A minibinder for Methanopyrus kandleri protein MK0488

The binder covers a patch of MK0488 made mostly of helices and loops, where acidic side chains lie beside leucines, prolines and an isoleucine. It is an 86-residue minibinder that meets this surface mainly with its strands. All structures and outcomes here are computed, and none rests on a binding measurement.

Target sequence: MGEKLTLEEGEFLVRLARKAIVHYLESGKKIEEKPPTQRLAEKRGVFVTLKKYPDDELRGCIGFPEPIKPLVEATVEAAISAATGDPRFPPMRDPSEMEEIKIEVSVLTPPKKLEVDNPKEYVEKIEIGRHGIIVRRGARSGLLLPQVPVEEGWDEIEFLSHACLKAGLPPDWWCSPDCEIYVFEAQVFEEEEPEGPVRERDLAEEQ

Starting binder: MVRRYELGRFLIIEISDDDDDLQFAFYPKGDRYELKVHDLRIGIPFEKSIVRGLDEDELEELAEFLYNLYKRDPDAFEEYLREYLR

Here is the predicted structure of the unmutated complex.
Amino acid sequence: MGEKLTLEEGEFLVRLARKAIVHYLESGKKIEEKPPTQRLAEKRGVFVTLKKYPDDELRGCIGFPEPIKPLVEATVEAAISAATGDPRFPPMRDPSEMEEIKIEVSVLTPPKKLEVDNPKEYVEKIEIGRHGIIVRRGARSGLLLPQVPVEEGWDEIEFLSHACLKAGLPPDWWCSPDCEIYVFEAQVFEEEEPEGPVRERDLAEEQ
Amino acid sequence: MVRRYELGRFLIIEISDDDDDLQFAFYPKGDRYELKVHDLRIGIPFEKSIVRGLDEDELEELAEFLYNLYKRDPDAFEEYLREYLR
């Protein structure tokens, strides 16, 4: 069950992600933090996104979509991995690099499989600015967070098609009877600037 | 057989015969297209390519050229995607 976090809880996670990265770069060790609320102790999916300020250029994005780890622990691990373990980017080595980075933490509801009679229903059931999606075919999967189609200006068809491409599948794969689509929602908490105020994004307003 | 349709902003050209079935997916990105080709019989994608300076009819002609190249010489096809569509 994915209860909504308060802004204070979201701010805690964003600040924790920053501390975790800096601590790891300085000491090579993961920090350990006691969750200040019960919701922050629950197992939840989470993604940590690092963006260069001010242009919002992606610098790393790693997460755990399944709710298998306590949220605090998952956030620490995702943050470190986004900074040092995203294969698209050189590993961060100097803590001062974080001075030019904004952090965004996405806290996920448990993914639910969409059951449809025909693929056209996916287009009708998926909502831009609300849903993230996971496309699966056996061992292949592609996940897109709900902010992605808003940022890219995609409609539902493009959202589905790009998720298929991310999974290594043809863009029209979601039309196949073998397609498995899961949906989830996220609360997205972000720094307005490096180490600045934290806000919760309203993805419906941003589209 | 050649099948052309739009999927959002993708232009999809699917070309098939008794032996092969390739899907050419073109997505506009600024002043160019990103091309992703999939072998639909075995579900394998080829490397992403970049296409510049073509309109949609010319993209279809490019897909037909690439399909014929694939039929003659799959290694040359992959080299073309890698070296000439950058």

Each design is made from the best binder so far, called the reference, and compared with it. Substitutions always refer to the binder.

Does Y27F hurt predicted binding? Result: No, it helps. In the binder's third strand, Y27 hydrogen-bonds to target W154 and rests against target H162. Phenylalanine gives up the hydrogen bond, keeps the H162 contact and also lies against target E158. Ring packing may be worth more here than the hydroxyl, which is costly to take out of water. Y27F joins the reference.

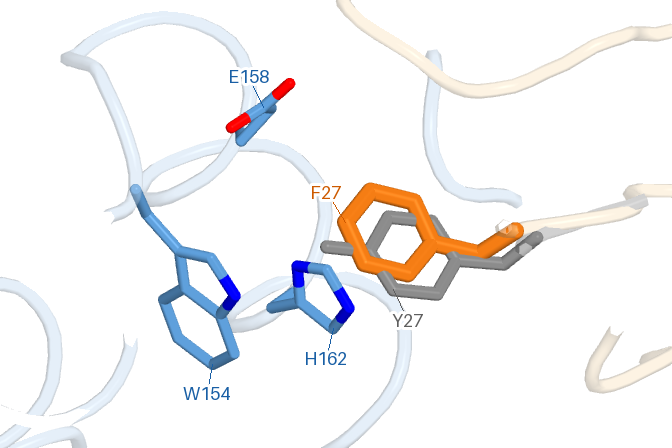
Y27F beside target W154, E158 and H162, with the old side chain gray, the new one orange and target residues blue. Dashes in these pictures mark polar contacts in a single prediction; a bond that most other predictions lack is treated as absent in the text.

For binding to the target, is F27Y+K48R an upgrade or a downgrade? Result: A predicted downgrade. The restored tyrosine regains its bond to target W154 but leaves target E158, while binder loop position 48 has no lasting contact with either side chain. Binder K36 also loses its packing against target L165, as does binder P45 against target G168. Undoing the previous gain is a likely cause, though K48R may contribute.

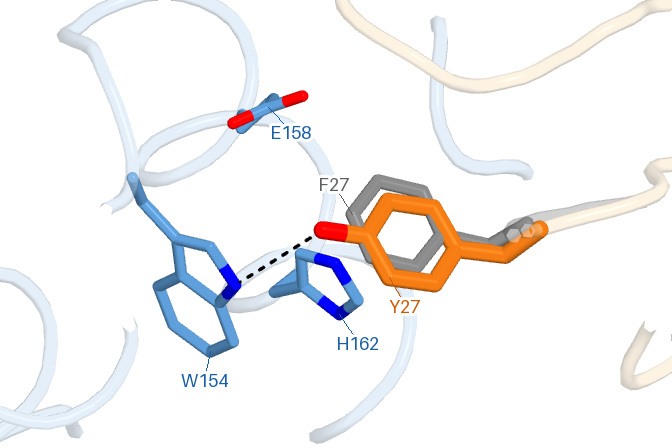
F27Y with target W154, E158 and H162.

Does the G8N variant bind more tightly than the reference does? Result: No, it is predicted to bind far less tightly. Binder G8 sits in a loop and only grazes target I157 and E158, yet with asparagine the binder cannot be placed reliably. Glycine may allow a backbone turn or a close approach that a larger residue disrupts.

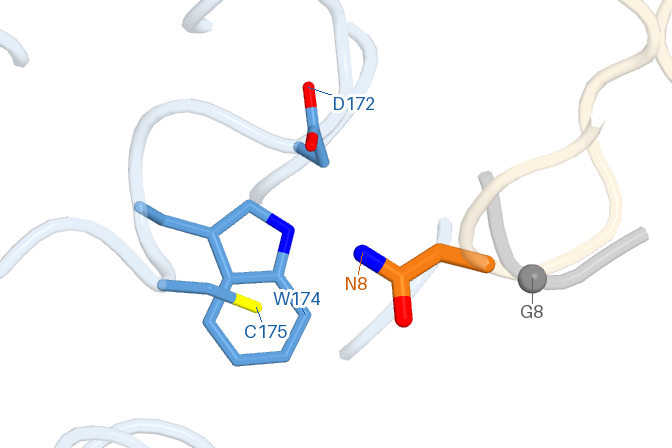
G8N with target D172, W174 and C175, the old binder laid onto the new pose.

Does L7N make this a better or a worse binder? Result: A far worse binder, by prediction. L7, in the binder's first strand, nestles against target I157, P171 and D172. Asparagine leaves the binding arrangement uncertain, plausibly because a polar amide is a poor partner for the nonpolar isoleucine and proline.

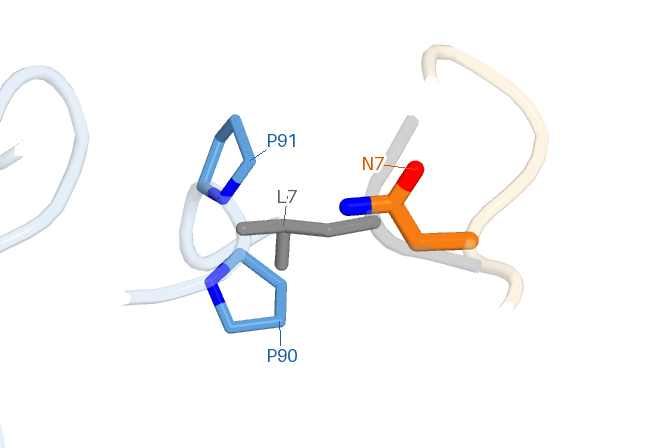
L7N with target P90 and P91, the old binder laid onto the new pose.

Would you expect L7I to help this binder engage the target? Result: No, it is expected to hinder engagement. Isoleucine still touches target D172 but loses the leucine's contacts with target I157 and P171, although binder F27 gains one with target W154. Both side chains are hydrophobic, but isoleucine branches nearer the backbone, so shape seems to matter too. The reference keeps L7.

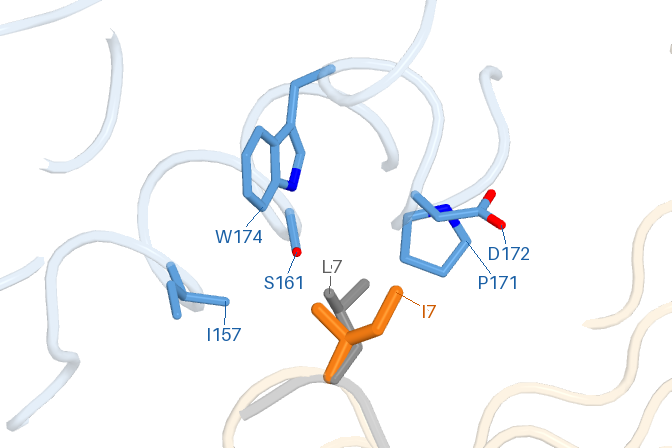
L7I with target I157, S161, P171, D172 and W174.

Does I44K hurt binding? Result: No, it is predicted to help. I44, in the binder's fifth strand, only brushes target R140, and lysine makes no persistent target contact. The contacts do not explain the gain, though lysine generally tolerates water exposure better than isoleucine. The reference now carries Y27F+I44K.

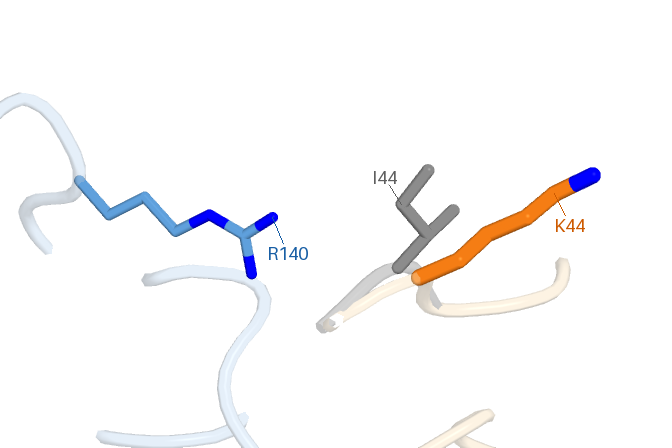
I44K with target R140.

Is Y5N an upgrade or a downgrade for binding? Result: Neither; a sideways move in the predictions. The shorter side chain in the binder's first strand loses tyrosine's hydrogen bond to target D172, and binder L7 slips off target P171. That hydrogen bond appears dispensable, but with nothing gained, the reference retains Y5.

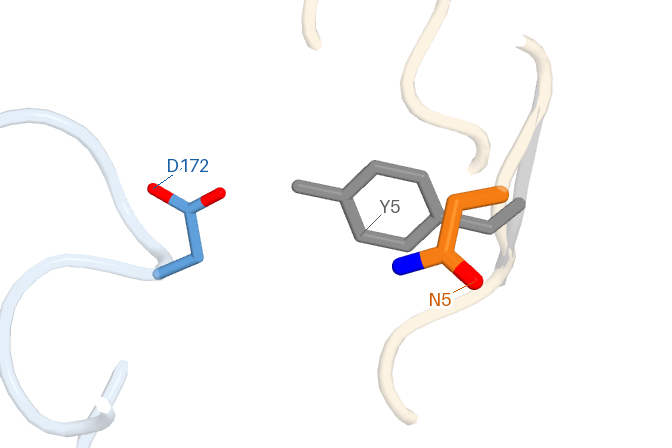
Y5N with target D172.

Does the Y5K+F27N variant bind more tightly than the reference does? Result: No, modelled binding is far weaker. Binder K5 replaces the hydrogen bond to target D172 with packing and a salt bridge. Binder N27, however, loses the ring's contact with target E158 and scarcely reaches target H162. Elsewhere, binder I12 gains contact with target D172, while binder R9 loses its hydrogen bonds to target G153 and E158. Removing the ring is a plausible cause, but neither substitution is tested alone.

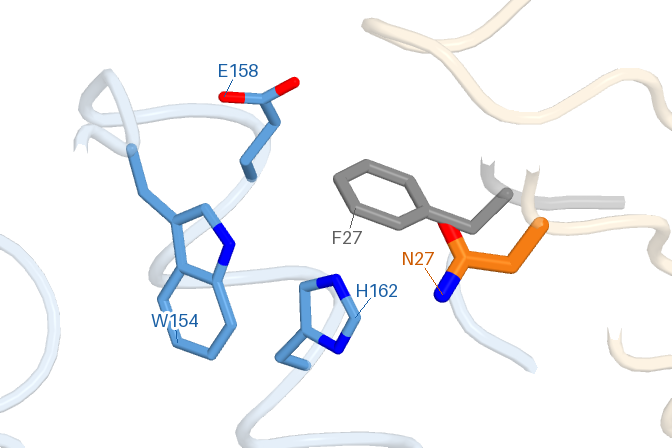
F27N with target W154, E158 and H162.

Does Q23N turn this into a better or a worse binder? Result: A worse binder, as computed. Q23, in the binder's third strand, hydrogen-bonds to target D172. Asparagine has the same amide on a shorter stem, loses that bond and merely skims target P171. Binder I12 also takes over from binder F10 in packing against that proline. Glutamine's extra reach seems useful, and it stays.

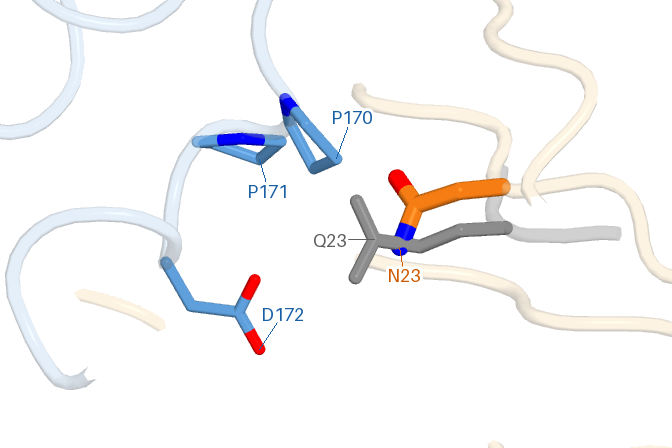
Q23N with target P170, P171 and D172.

Would you expect R32Y+V37A to help the binder engage the target? Result: Yes, it is predicted to help slightly. Both positions lie in the binder's fourth strand, and neither holds a target contact before or after. The contacts leave the small gain unexplained, and it cannot be assigned to either substitution. Both join Y27F+I44K in the reference.

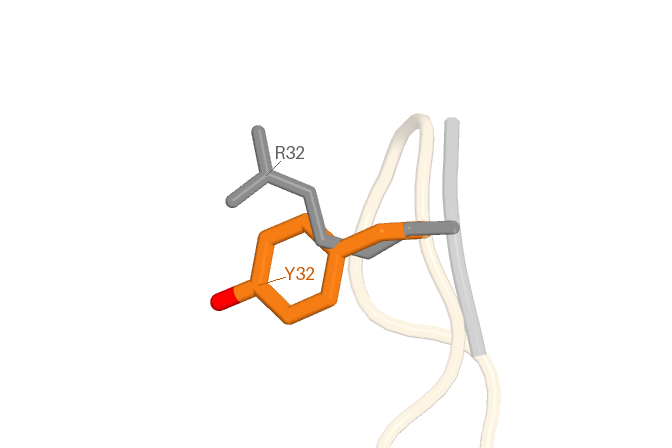
R32Y, with no target residue close enough to be drawn.

Does P45A hurt binding? Result: No, predicted binding is essentially unchanged. P45, in the binder's fifth strand, lies against target G168, and alanine does the same. This contact apparently does not need proline's rigid ring. The reference stays as it is.

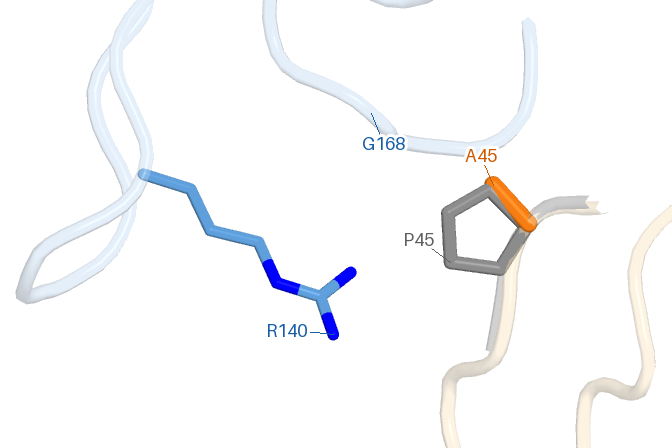
P45A with target R140 and G168.

For binding, is P45S an upgrade or a downgrade? Result: Neither; the computed move is sideways. Serine preserves proline's contact with target G168 despite its polar hydroxyl, suggesting that this spot accepts several compact side chains. The reference keeps P45.

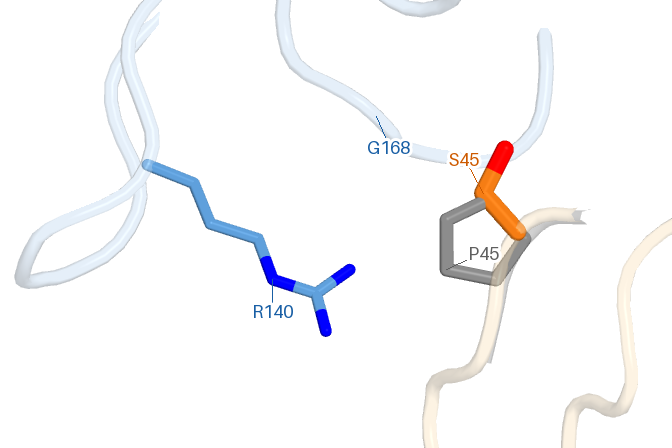
P45S with target R140 and G168.

Does the Q23N+Y84H variant bind more tightly than the reference does? Result: No, far less tightly in the prediction. Binder N23 again loses the hydrogen bond to target D172, this time settling against target P171. Position 84, in the binder's second helix, has no sustained target contact either way. Around target D172, binder R3 gains a salt bridge and binder Y5 trades its hydrogen bond for packing. Target P171 gains binder I12 but loses binder F10 and A25. The drop exceeds that of Q23N alone, so Y84H may add harm, though the reference has also changed since then.

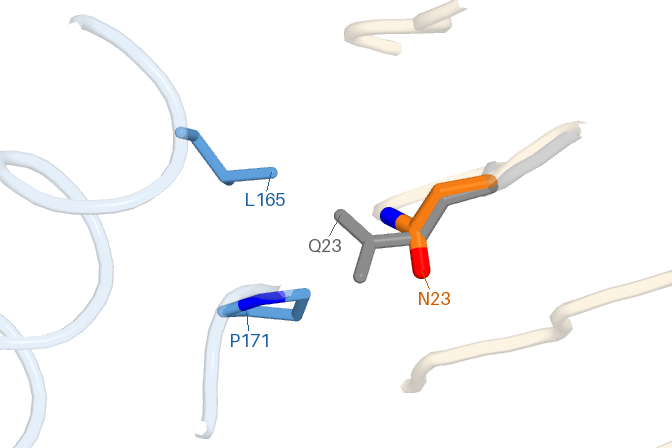
Q23N with target L165 and P171, the old binder laid onto the new pose.

Does I12L make a better or a worse binder? Result: A far worse one, according to the prediction. I12, in the binder's second strand, only lightly touches target P171. Leucine presses against that proline, but the binder adopts a different pose. The altered branching may disturb the surrounding fit, a reminder that a closer local contact need not improve the whole interface.

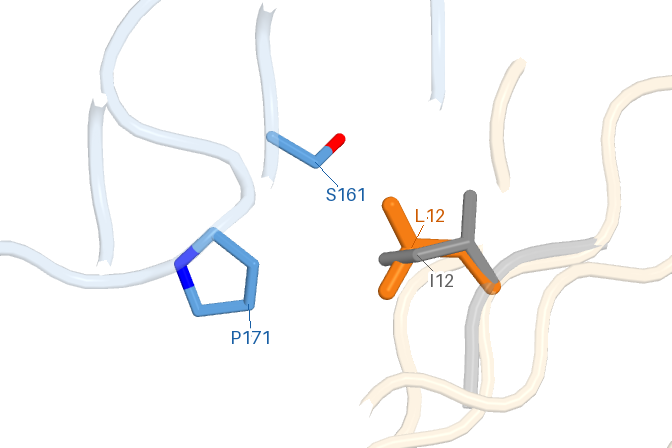
I12L with target S161 and P171, the old binder laid onto the new pose.

The best design overall carries Y27F+R32Y+V37A+I44K. It is predicted to bind far better than the starting binder, and its interface is modelled with confidence.

Final binder: MVRRYELGRFLIIEISDDDDDLQFAFFPKGDYYELKAHDLRIGKPFEKSIVRGLDEDELEELAEFLYNLYKRDPDAFEEYLREYLR

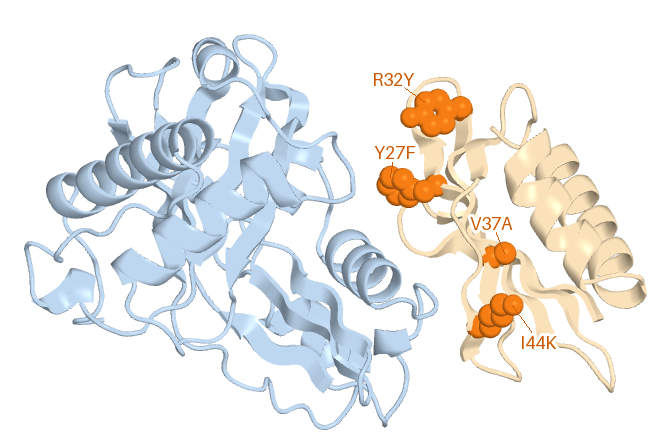
The whole final complex, with the target pale blue, the binder pale orange and side chains that differ from the start as orange spheres.

The predictions favor a closely fitted nonpolar surface around target P171, supplied by binder L7, F10 and A25. Binder position 7 prefers leucine, which also reaches target I157, while binder F10 extends across target S161, H162 and L165. At binder position 27, phenylalanine against target E158 and H162 is favored over tyrosine. Binder K36 and L40 add packing on target L165 and P170, respectively.

Among polar contacts, the predictions favor glutamine at binder position 23, long enough to bond with target D172. In the final model, binder R9 hydrogen-bonds to the target G153 backbone and forms a salt bridge with target E158, and binder K29 pairs with target E152. Binder H38 bonds to the target L169 backbone, and the backbone of binder G43 to target R140. Of the binder positions just listed, only 7, 23 and 27 are tested by substitution.

Binder position 5 tolerates asparagine, position 45 accepts alanine or serine, and position 44 does better with lysine than isoleucine. The predictions argue against asparagine in place of binder G8, a polar or differently branched replacement for L7, leucine in place of I12, a shortened Q23 and, less certainly, removal of the ring at position 27.